Interviewer: The target is an Rrf2 family transcriptional regulator from a Gemmatimonadota bacterium, and the sequence may be just one domain of it.
Target sequence: MILSRACNYGLQAVLHLARHDGRPLLCKEISQALNIPQHFLAKILQDLSRRSLLQSFKGRGGGFKLARSADKIKLLDVVETIEGAEFDAGCVLGLRECSDEEACPVHHQWKQIRAQILNMLSEKSVKGLLEDTASQCLLALAEVKN
The binder is an antibody Fv, a VH and a VL domain, each numbered sequentially along its own chain.
Starting design: VH: EVQLVESGGGLIQPGGSLRLSCAASGFTSSSYIMSWVRQAPGKGLEWVSVIKYDGKTNYADSVKGRFTISRDNSKNTLYLQMSSLRAEDTAVYYCARLGPLGRGYWGQGTMVTVSS VL: DIQMTQSPFTLSASVGDRVTITCRASQSEEINVNWYQQKPGKAPKLLIYADKNLESGVPSRFSGSESGTDFTLTISSLQPEDFATYYCQQSNIVPYTFGQGTKVEIK

Backbone model:
């Protein structure tokens, strides 16, 4: 798994909120719908709100919703908020001595793969992901048991 | 500390060539989209060129075919190779880093003067 | 290519005035709009990114908003140090085009 679990949960939460016509959802509601631990999800939702990707509302009828239109939220915006901009910038094997000058066998291949991952995350919007034909998996995730 | 330091500007005759450098520190330049922006004296800002994460490049129509953006990741340095320079290329050239959400960080610029 | 049409070109105002600068984009989808301040002889300084996000260290009198293709920079109470030229920029779709600039002059 290249993205952290926190990042996976953050992406799923953003997609879930985008599907639910903009009414605020409580952390508890999102946690139950996605089967994500509520305390872990709460920290993720707070981070996303501090970066103005989500908007939080207090009181009755409160919760979280997108702060930006789904077509303006790139996947990389969510990933950077949770992981920081230089996630996985180092050696994929975790070797301290691995560098461009003294590269391990996979160093240069990893750099190319990482560049493609960054490009994909920077080009793909939340709206675009929801409209993709592969979204059958996402529709299944959004299916809530009665 | 994030820093971008441009260098290589100067006076050059029309038709000449010049290479600008932008030394990046405090971050890994390959983790960002890097760009050149210019400003002619007394004029507005003009986007010039970009290099993306995978090394793909794009150019403004005014410089296409004459300018080449490149990056040396081992030196954490961005370049702008300029050729067939014209008087209208006279400007301060800024190096810019573009992060997620379009958040930009700029250097202080280097002056290029194209004059006979 | 996305065009950014900025208005007004020049604006005269007094200290304490509410100032509004507008940038109209040729489309609203998938773009992020930055706002920059530039003083004579200085590099541009980021004020607002992603339409509405205030850059760290920028005074709260600066704000951004969007409605469709209209993007707005507002200074709620103009201060003497806000005398400058302001630019909008689209930063998500190549080319990353700028507005023409608005010079704010304090009377």
């Amino acid at each position: 798994m290249i993205l952290s679990r926190a990042c996976n949960y953050g992406l799923q939460a953003v997609l879930h909120l985008a599907r639910h016509d903009g009414r605020p959802l409580l952390c508890k509601e999102i946690s139950q719908a996605l089967n994500i631990p509520q305390h872990f999800l709460a920290k993720i939702l707070q981070d996303l709100s501090r970066r103005s990707l989500l908007q939080s509302f207090k009181g009755r009828g409160g919760g979280f919703k997108l702060a930006r239109s789904a077509d303006k939220i790139k996947l990389l915006d969510v990933v950077e908020t949770i992981e920081g901009a230089e996630f996985d910038a180092g050696c994929v094997l975790g070797l301290r001595e691995c560098s461009d000058e003294e590269a391990c066998p996979v160093h240069h291949q990893w750099k190319q793969i990482r560049a493609q991952i960054l490009n994909m995350l920077s080009e793909k919007s939340v709206k675009g992901l929801l409209e993709d034909t592969a979204s059958q998996c996402l529709l299944a995730l959004a299916e809530v048991k009665n | 500390e994030v820093q971008l330091v441009e260098s290589g500007g100067g006076l050059i005759q029309p038709g000449g060539s010049l290479r600008l450098s932008c030394a990046a520190s405090g971050f890994t330049s390959s983790s960002y989209i890097m760009s050149w922006v210019r400003q002619a004296p007394g004029k507005g800002l003009e986007w010039v060129s970009v290099i993306k994460y995978d090394g793909k490049t794009n150019y403004a129509d005014s410089v296409k075919g004459r300018f080449t953006i490149s990056r040396d990741n081992s030196k954490n340095t961005l370049y702008l190779q300029m050729s067939s320079l014209r008087a209208e290329d006279t400007a301060v050239y800024y190096c810019a880093r573009l992060g997620p959400l379009g958040r930009g960080y700029w250097g202080q610029g280097t002056m290029v003067t194209v004059s006979s | 290519d996305i065009q950014m049409t900025q208005s007004p070109f020049t604006l005269s105002a007094s200290v304490g005035d509410r100032v509004t600068i507008t940038c109209r984009a040729s489309q609203s989808e998938e773009i992020n709009v930055n706002w920059y301040q530039q003083k004579p002889g200085k590099a541009p300084k980021l004020l607002i990114y992603a339409d509405k996000n205030l850059e760290s260290g920028v005074p709260s009198r600066f704000s951004g908003s969007e409605s469709g293709t209209d993007f707005t920079l507002t200074i709620s109470s103009l201060q003497p140090e806000d005398f400058a030229t302001y630019y909008c920029q689209q930063s998500n779709i190549v080319p990353y085009t700028f507005g023409q600039g608005t010079k704010v002059e304090i009377k």
Where does it sit?

Designer: On a surface made of helices and the loops beside them. VH covers the target's Leu76, Asp77, Glu80, Ala85, Glu86, Ala115, Leu118, Asn119 and Ser122. VL lies over the target's Ser52, Arg68, Asp71 and Lys72. Computation alone supplies both the structures and the verdicts on whether binding rises, falls or holds; nothing here is measured.

Interviewer: The starting design is the first reference. One mutant combines VH Asp54Tyr in CDR-H2 with VL Glu30Asp in CDR-L1 and VL Lys52Tyr in CDR-L2. What happens?

Designer: It is strongly disfavored by the calculation, so the reference stays. In the reference, VH Asp54 hydrogen-bonds to the target's Asn119, VL Glu30 packs against Asp71 and makes a backbone hydrogen bond to it, and VL Lys52 only grazes Ala67. The mutant gives no trustworthy pose, so its new contacts can't be read. Tyrosine lacks aspartate's negative charge, which may matter at position 54, but the three replacements can't be separated.

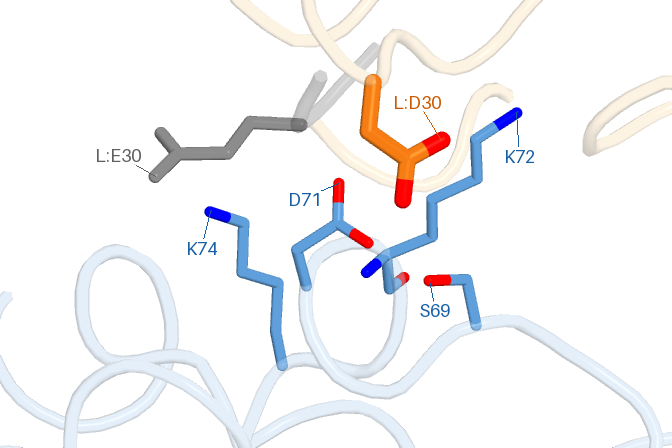
Close-up of VL Glu30Asp laid onto the earlier design's pose, with the old side chain gray, the new one orange and the target's Ser69, Asp71, Lys72 and Lys74 blue. Throughout, dashed lines are the polar contacts of just the one model drawn; the discussion ignores those that don't recur across predictions.

Interviewer: Next, VH Tyr53Pro in CDR-H2 and VL Asn53Ile in CDR-L2. The tyrosine lies across Leu76, Ala115, Leu118, Asn119 and Ser122, and the asparagine hydrogen-bonds to Ser52. Does removing them hurt?

Designer: No, the modelled interface improves, and both replacements enter the reference. That is surprising from the local contacts: VH Pro53 keeps only Leu118, and VL Ile53 hardly meets Ser52. But the whole pose shifts. VH Phe27 now packs on Ala85, and VH Thr28 trades its old hydrogen bonds to Glu86 for new ones to the backbone of Ala85 and Glu86. The bulky tyrosine may have held back this arrangement, though the contacts don't prove it or show which replacement helps.

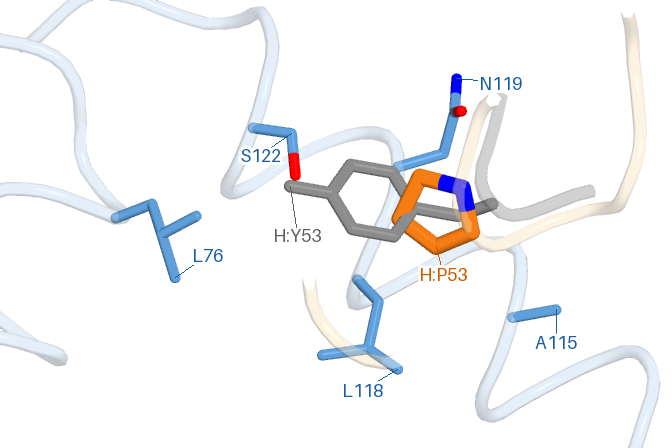
Close-up of VH Tyr53Pro with the target's Leu76, Ala115, Leu118, Asn119 and Ser122.

Interviewer: Then VH Gly26Leu in CDR-H1 and VL Glu29Leu in CDR-L1, neither at a busy spot.

Designer: The predicted effect is strongly negative, and the reference is unchanged. VH Gly26 lies at the edge of Ala85 and Glu86, while VL Glu29 has no lasting contact with the target. No reliable pose emerges for the mutant. Leucine is far larger than glycine and could crowd that edge, but the old contacts are too sparse to settle the cause.

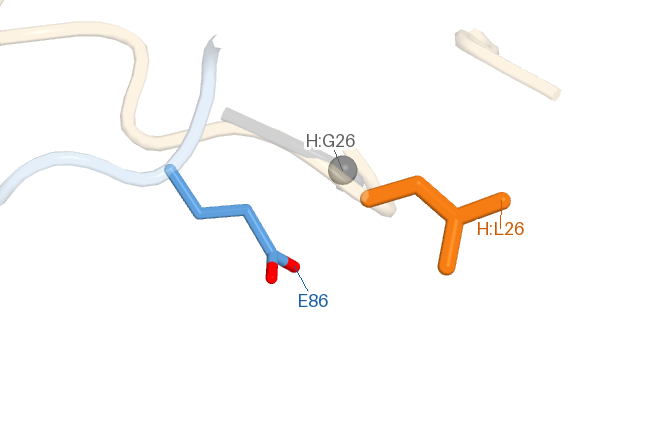
Close-up of VH Gly26Leu, laid onto the earlier design's pose, beside the target's Glu86.

Interviewer: VH Asp54 comes up again, now as Asp54Pro, with VL Tyr96Phe in CDR-L3.

Designer: That mutant is computed to be very unfavorable, and the reference holds. VH Asp54 packs on the target's Ala115 and Asn119, whereas VL Tyr96 merely brushes Lys74. With the replacements in place, the model can't settle the complex. Proline, like the tyrosine tried earlier, removes the acidic group next to polar Asn119, a plausible reason for the loss. The partner replacement still leaves some doubt.

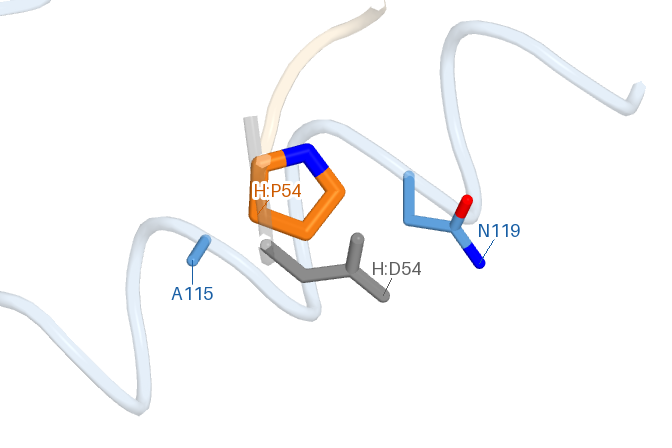
Close-up of VH Asp54Pro with the target's Ala115 and Asn119.

Interviewer: Now two VH loops change at once: Tyr32Arg in CDR-H1 and Pro100Val in CDR-H3. Tyr32 packs on Leu76, Glu80, Ala85 and Phe87 and hydrogen-bonds to the backbone of Ala85.

Designer: The pair is predicted to strengthen binding, and both join the reference. VH Arg32 keeps the hydrogen bond to Ala85's backbone and the packing on Phe87, and it adds a salt bridge to Glu80. VH Val100 retains the contacts proline had with Asp77 and Glu80 and reaches Arg51 as well. Opposite charges meeting at Glu80 probably help, but the valine may contribute too.

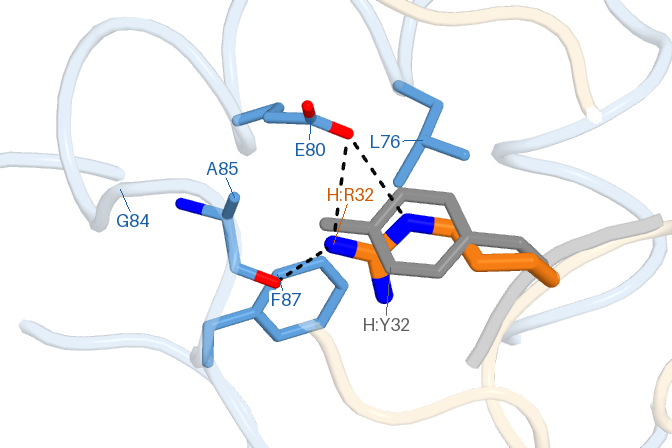
Close-up of VH Tyr32Arg with the target's Leu76, Glu80, Gly84, Ala85 and Phe87.

Interviewer: VH Pro53 becomes methionine, Pro53Met, alongside VL Ser28Gln in CDR-L1 and VL Val94Tyr in CDR-L3. Does a longer side chain find more to hold?

Designer: It does, yet the modelled interface deteriorates, so proline stays. VH Met53 packs on Asn119 as well as Leu118. Elsewhere, VH Ser31 loses Leu118, VH Ile33 loses Ser122 and VH Lys52 loses Glu123. The VL replacements make no steady contact, although nearby VL Ile31 gains a backbone hydrogen bond to Lys72. The likeliest reading is that the larger side chain disturbs its neighbors, at a cost above its own gain.

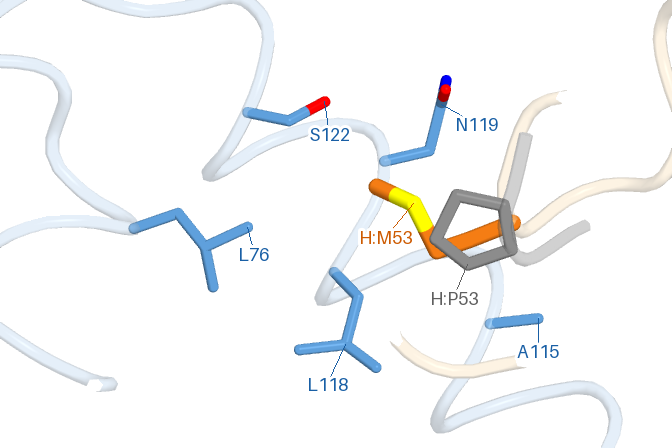
Close-up of VH Pro53Met with the target's Leu76, Ala115, Leu118, Asn119 and Ser122.

Interviewer: Three VL replacements come together: Ile31Gln and Asn32Arg in CDR-L1, and Lys52Asn in CDR-L2. Asn32 already hydrogen-bonds to Arg68 and to the backbone of Lys72.

Designer: This mutant is favored by the calculation and becomes the reference. VL Arg32 still hydrogen-bonds to the backbone of Lys72, packs on that residue and forms a salt bridge with Asp77. VL Gln31 makes a backbone hydrogen bond to Lys72, and VL Asn52 only skims Arg68. There are trades: VL Asp51 gives up its salt bridge with Arg68, while VL Glu66 gains one with Lys72. The new charge pairing at Asp77 is a reasonable explanation, but the three replacements aren't tested apart.

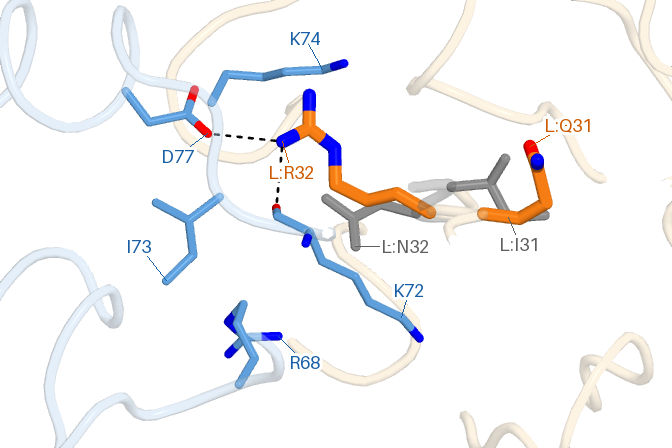
Close-up of VL Asn32Arg and Ile31Gln with the target's Arg68, Lys72, Ile73, Lys74 and Asp77.

Interviewer: So what if that arginine goes? The mutant carries VL Arg32Gly and, in CDR-H1, VH Phe27Leu.

Designer: Binding is predicted to weaken greatly, and the reference keeps both residues. Glycine has no side chain to pair with Asp77 or pack on Lys72. VH Phe27 packs on Ala85, and leucine gives up its aromatic ring there. The model offers no dependable pose, so losing the arginine's charge is a likely factor rather than a proven one.

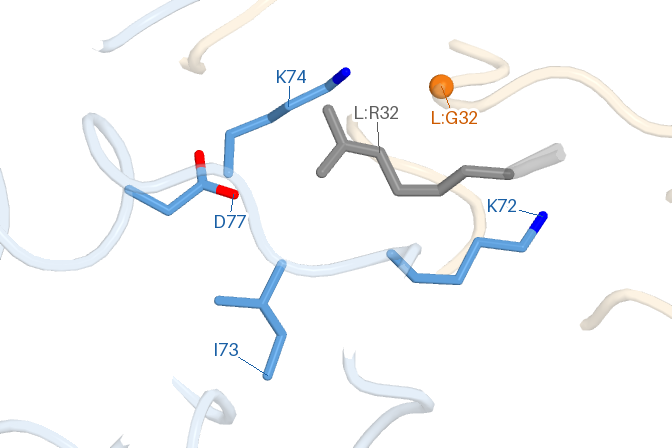
Close-up of VL Arg32Gly with the target's Lys72, Ile73, Lys74 and Asp77.

Interviewer: Another salt bridge is at stake in VH Lys52Ser, in CDR-H2, where the lysine pairs with Glu123. VL Gln31Tyr comes with it.

Designer: The calculation sees essentially no difference, so the reference remains. VH Ser52 loses the pairing and only brushes Asn119. VL Tyr31 keeps the hydrogen bond to Lys72, as expected when the binder's backbone makes it. The Glu123 salt bridge may therefore be worth little, unless the tyrosine quietly compensates.

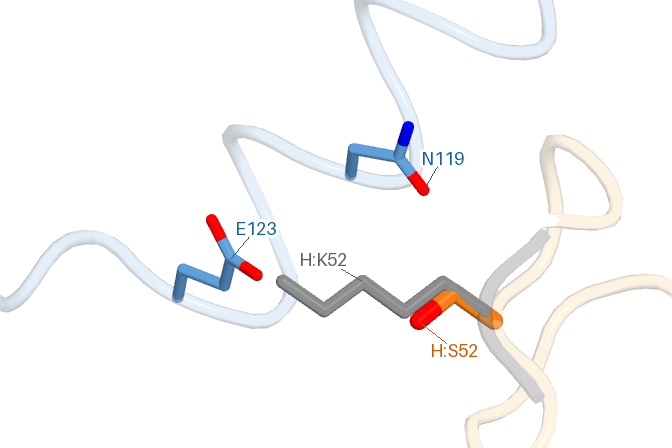
Close-up of VH Lys52Ser with the target's Asn119 and Glu123.

Interviewer: VH position 53 returns as Pro53Lys, with VH Gly102Ser in CDR-H3 and VL Asn92Leu in CDR-L3.

Designer: The prediction is heavily unfavorable, and nothing is carried forward. VH Pro53 packs on Leu118, VH Gly102 just grazes Asp77, and VL Asn92 hydrogen-bonds to Lys74 through both its backbone and its side chain. The mutant has no pose worth interpreting. A charged lysine suits greasy Leu118 poorly, and leucine can't replace asparagine's side-chain hydrogen bond; either could matter.

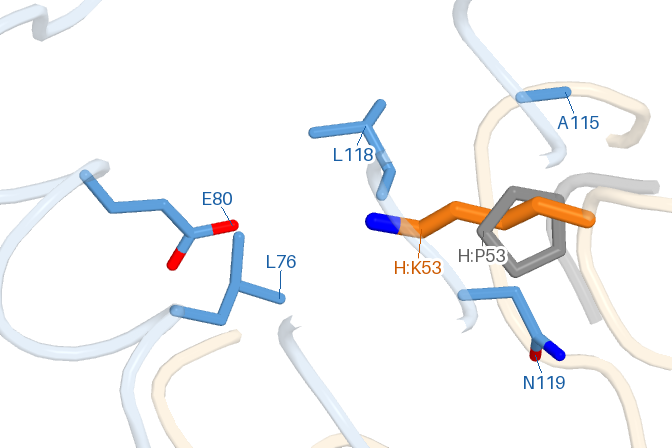
Close-up of VH Pro53Lys with the target's Leu76, Glu80, Ala115, Leu118 and Asn119.

Interviewer: VH Val100Pro puts the original CDR-H3 residue back, together with VH Ser31Ile in CDR-H1.

Designer: The modelled interface deteriorates sharply, and the reference keeps valine and serine. VH Pro100 holds Glu80 but loses Arg51 and Asp77. VH Ile31 still packs on Leu118, as serine does. Farther away, VH Thr28 loses its hydrogen bonds to the backbone of Glu86 and Phe87, and VH Leu101 leaves Ile73. The lost contacts fit the verdict, but they don't reveal which replacement starts the damage.

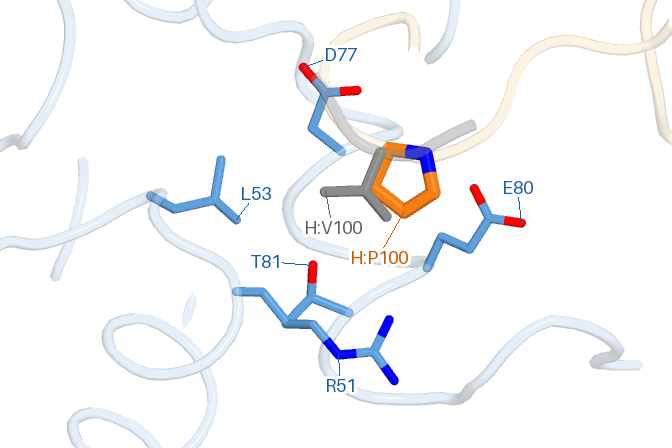
Close-up of VH Val100Pro with the target's Arg51, Leu53, Asp77, Glu80 and Thr81.

Interviewer: On VL, Glu30Phe, Asp51Asn and Asn92Arg are combined. Glu30 sits near Asp71, so removing a like charge sounds sensible.

Designer: Even so, the mutant is very strongly disfavored, and the reference stands. VL Glu30 also packs on Asp71, VL Asp51 forms a salt bridge with Lys72, and VL Asn92 hydrogen-bonds to Lys74. No confident arrangement replaces these. Taking a negative charge from beside Lys72 and bringing a positive one toward Lys74 probably works against this lysine-rich patch, though the share of each replacement is unknown.

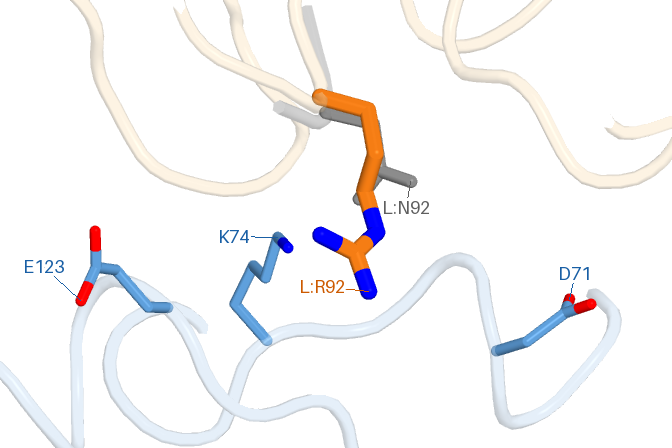
Close-up of VL Asn92Arg, laid onto the earlier design's pose, with the target's Asp71, Lys74 and Glu123.

Interviewer: VH Pro53Ile now pairs with VH Leu101Asn in CDR-H3. Leu101 packs on Ser52, Leu53, Arg68, Ile73 and Asp77, and its backbone hydrogen-bonds to Asp77.

Designer: The predicted effect is severely negative, so proline and leucine stay. The mutant's pose is too uncertain to read. Polar asparagine is a weaker match for Leu53 and Ile73 than leucine is, which may account for much of the loss. Isoleucine at position 53 can't be excluded as a cause.

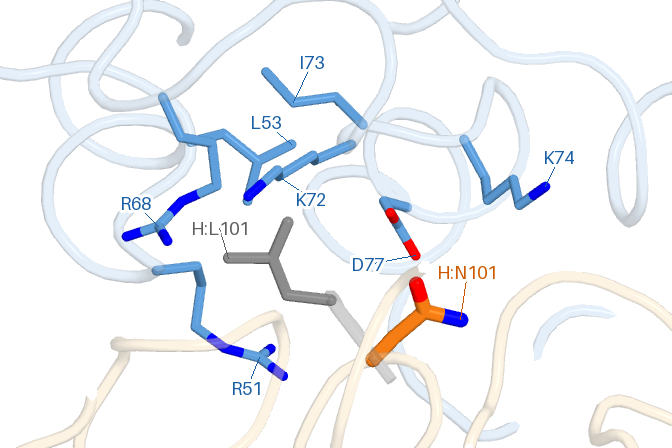
Close-up of VH Leu101Asn, laid onto the earlier design's pose, with the target's Arg51, Leu53, Arg68, Lys72, Ile73, Lys74 and Asp77.

Interviewer: And VL Asp51Thr with VL Asn92Phe?

Designer: Binding is predicted to stay about level, and the reference is retained. VL Thr51 has no steady contact, so the salt bridge to Lys72 is gone. VL Phe92 packs on Asp71, Lys72, Ile73, Lys74 and Ser125, and its backbone still hydrogen-bonds to Lys74. The broad aromatic packing may offset the lost charge pair.

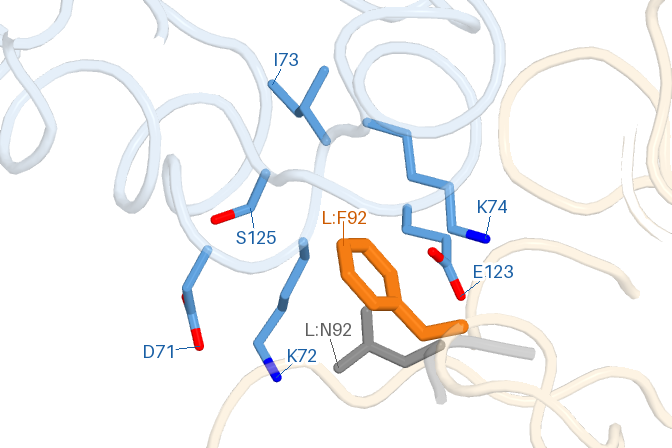
Close-up of VL Asn92Phe with the target's Asp71, Lys72, Ile73, Lys74, Glu123 and Ser125.

Interviewer: Which design stands at the end?

Designer: The reference set by the VL Ile31Gln, Asn32Arg and Lys52Asn mutant. It also carries VL Asn53Ile and VH Tyr32Arg, Tyr53Pro and Pro100Val, and it is predicted to bind far better than the starting design.
Final design: VH: EVQLVESGGGLIQPGGSLRLSCAASGFTSSSRIMSWVRQAPGKGLEWVSVIKPDGKTNYADSVKGRFTISRDNSKNTLYLQMSSLRAEDTAVYYCARLGVLGRGYWGQGTMVTVSS VL: DIQMTQSPFTLSASVGDRVTITCRASQSEEQRVNWYQQKPGKAPKLLIYADNILESGVPSRFSGSESGTDFTLTISSLQPEDFATYYCQQSNIVPYTFGQGTKVEIK

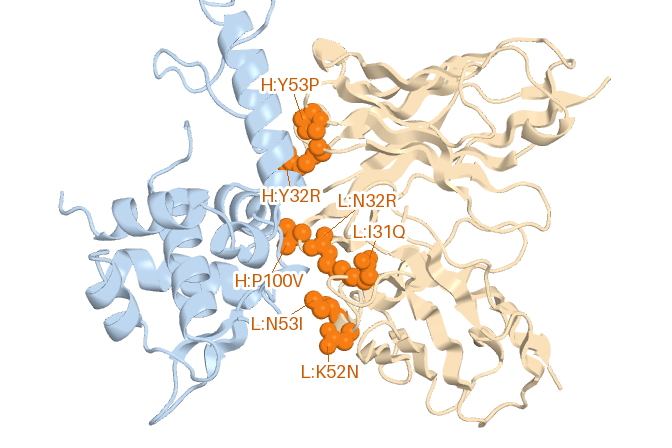
The whole final complex, with the target pale blue, the binder pale orange and the side chains that differ from the start shown as orange spheres.

Interviewer: What does this target want from a binder?

Designer: The predictions favor matching its charges. Positive side chains suit the acidic residues: VH Arg32 at Glu80 and VL Arg32 at Asp77. Near Lys72, negative VL Asp51 fits, though threonine is tolerated when VL Phe92 comes with it. At VL position 92, asparagine or phenylalanine holds up, while arginine and leucine appear only in failing combinations.

VH CDR-H3 wants hydrophobic side chains: Leu101 over Leu53 and Ile73, and Val100 beside Arg51, Asp77 and Glu80. In CDR-H2, the predictions favor keeping Asp54 near Asn119 and compact Pro53 on Leu118; methionine, lysine and isoleucine at 53 all come in losing mutants. VH Lys52 looks more negotiable.

In CDR-H1, it seems wise to keep Gly26 small and Phe27 aromatic. Most of these replacements were tested in company, so each lesson is a lead to check by single changes, and then by experiment.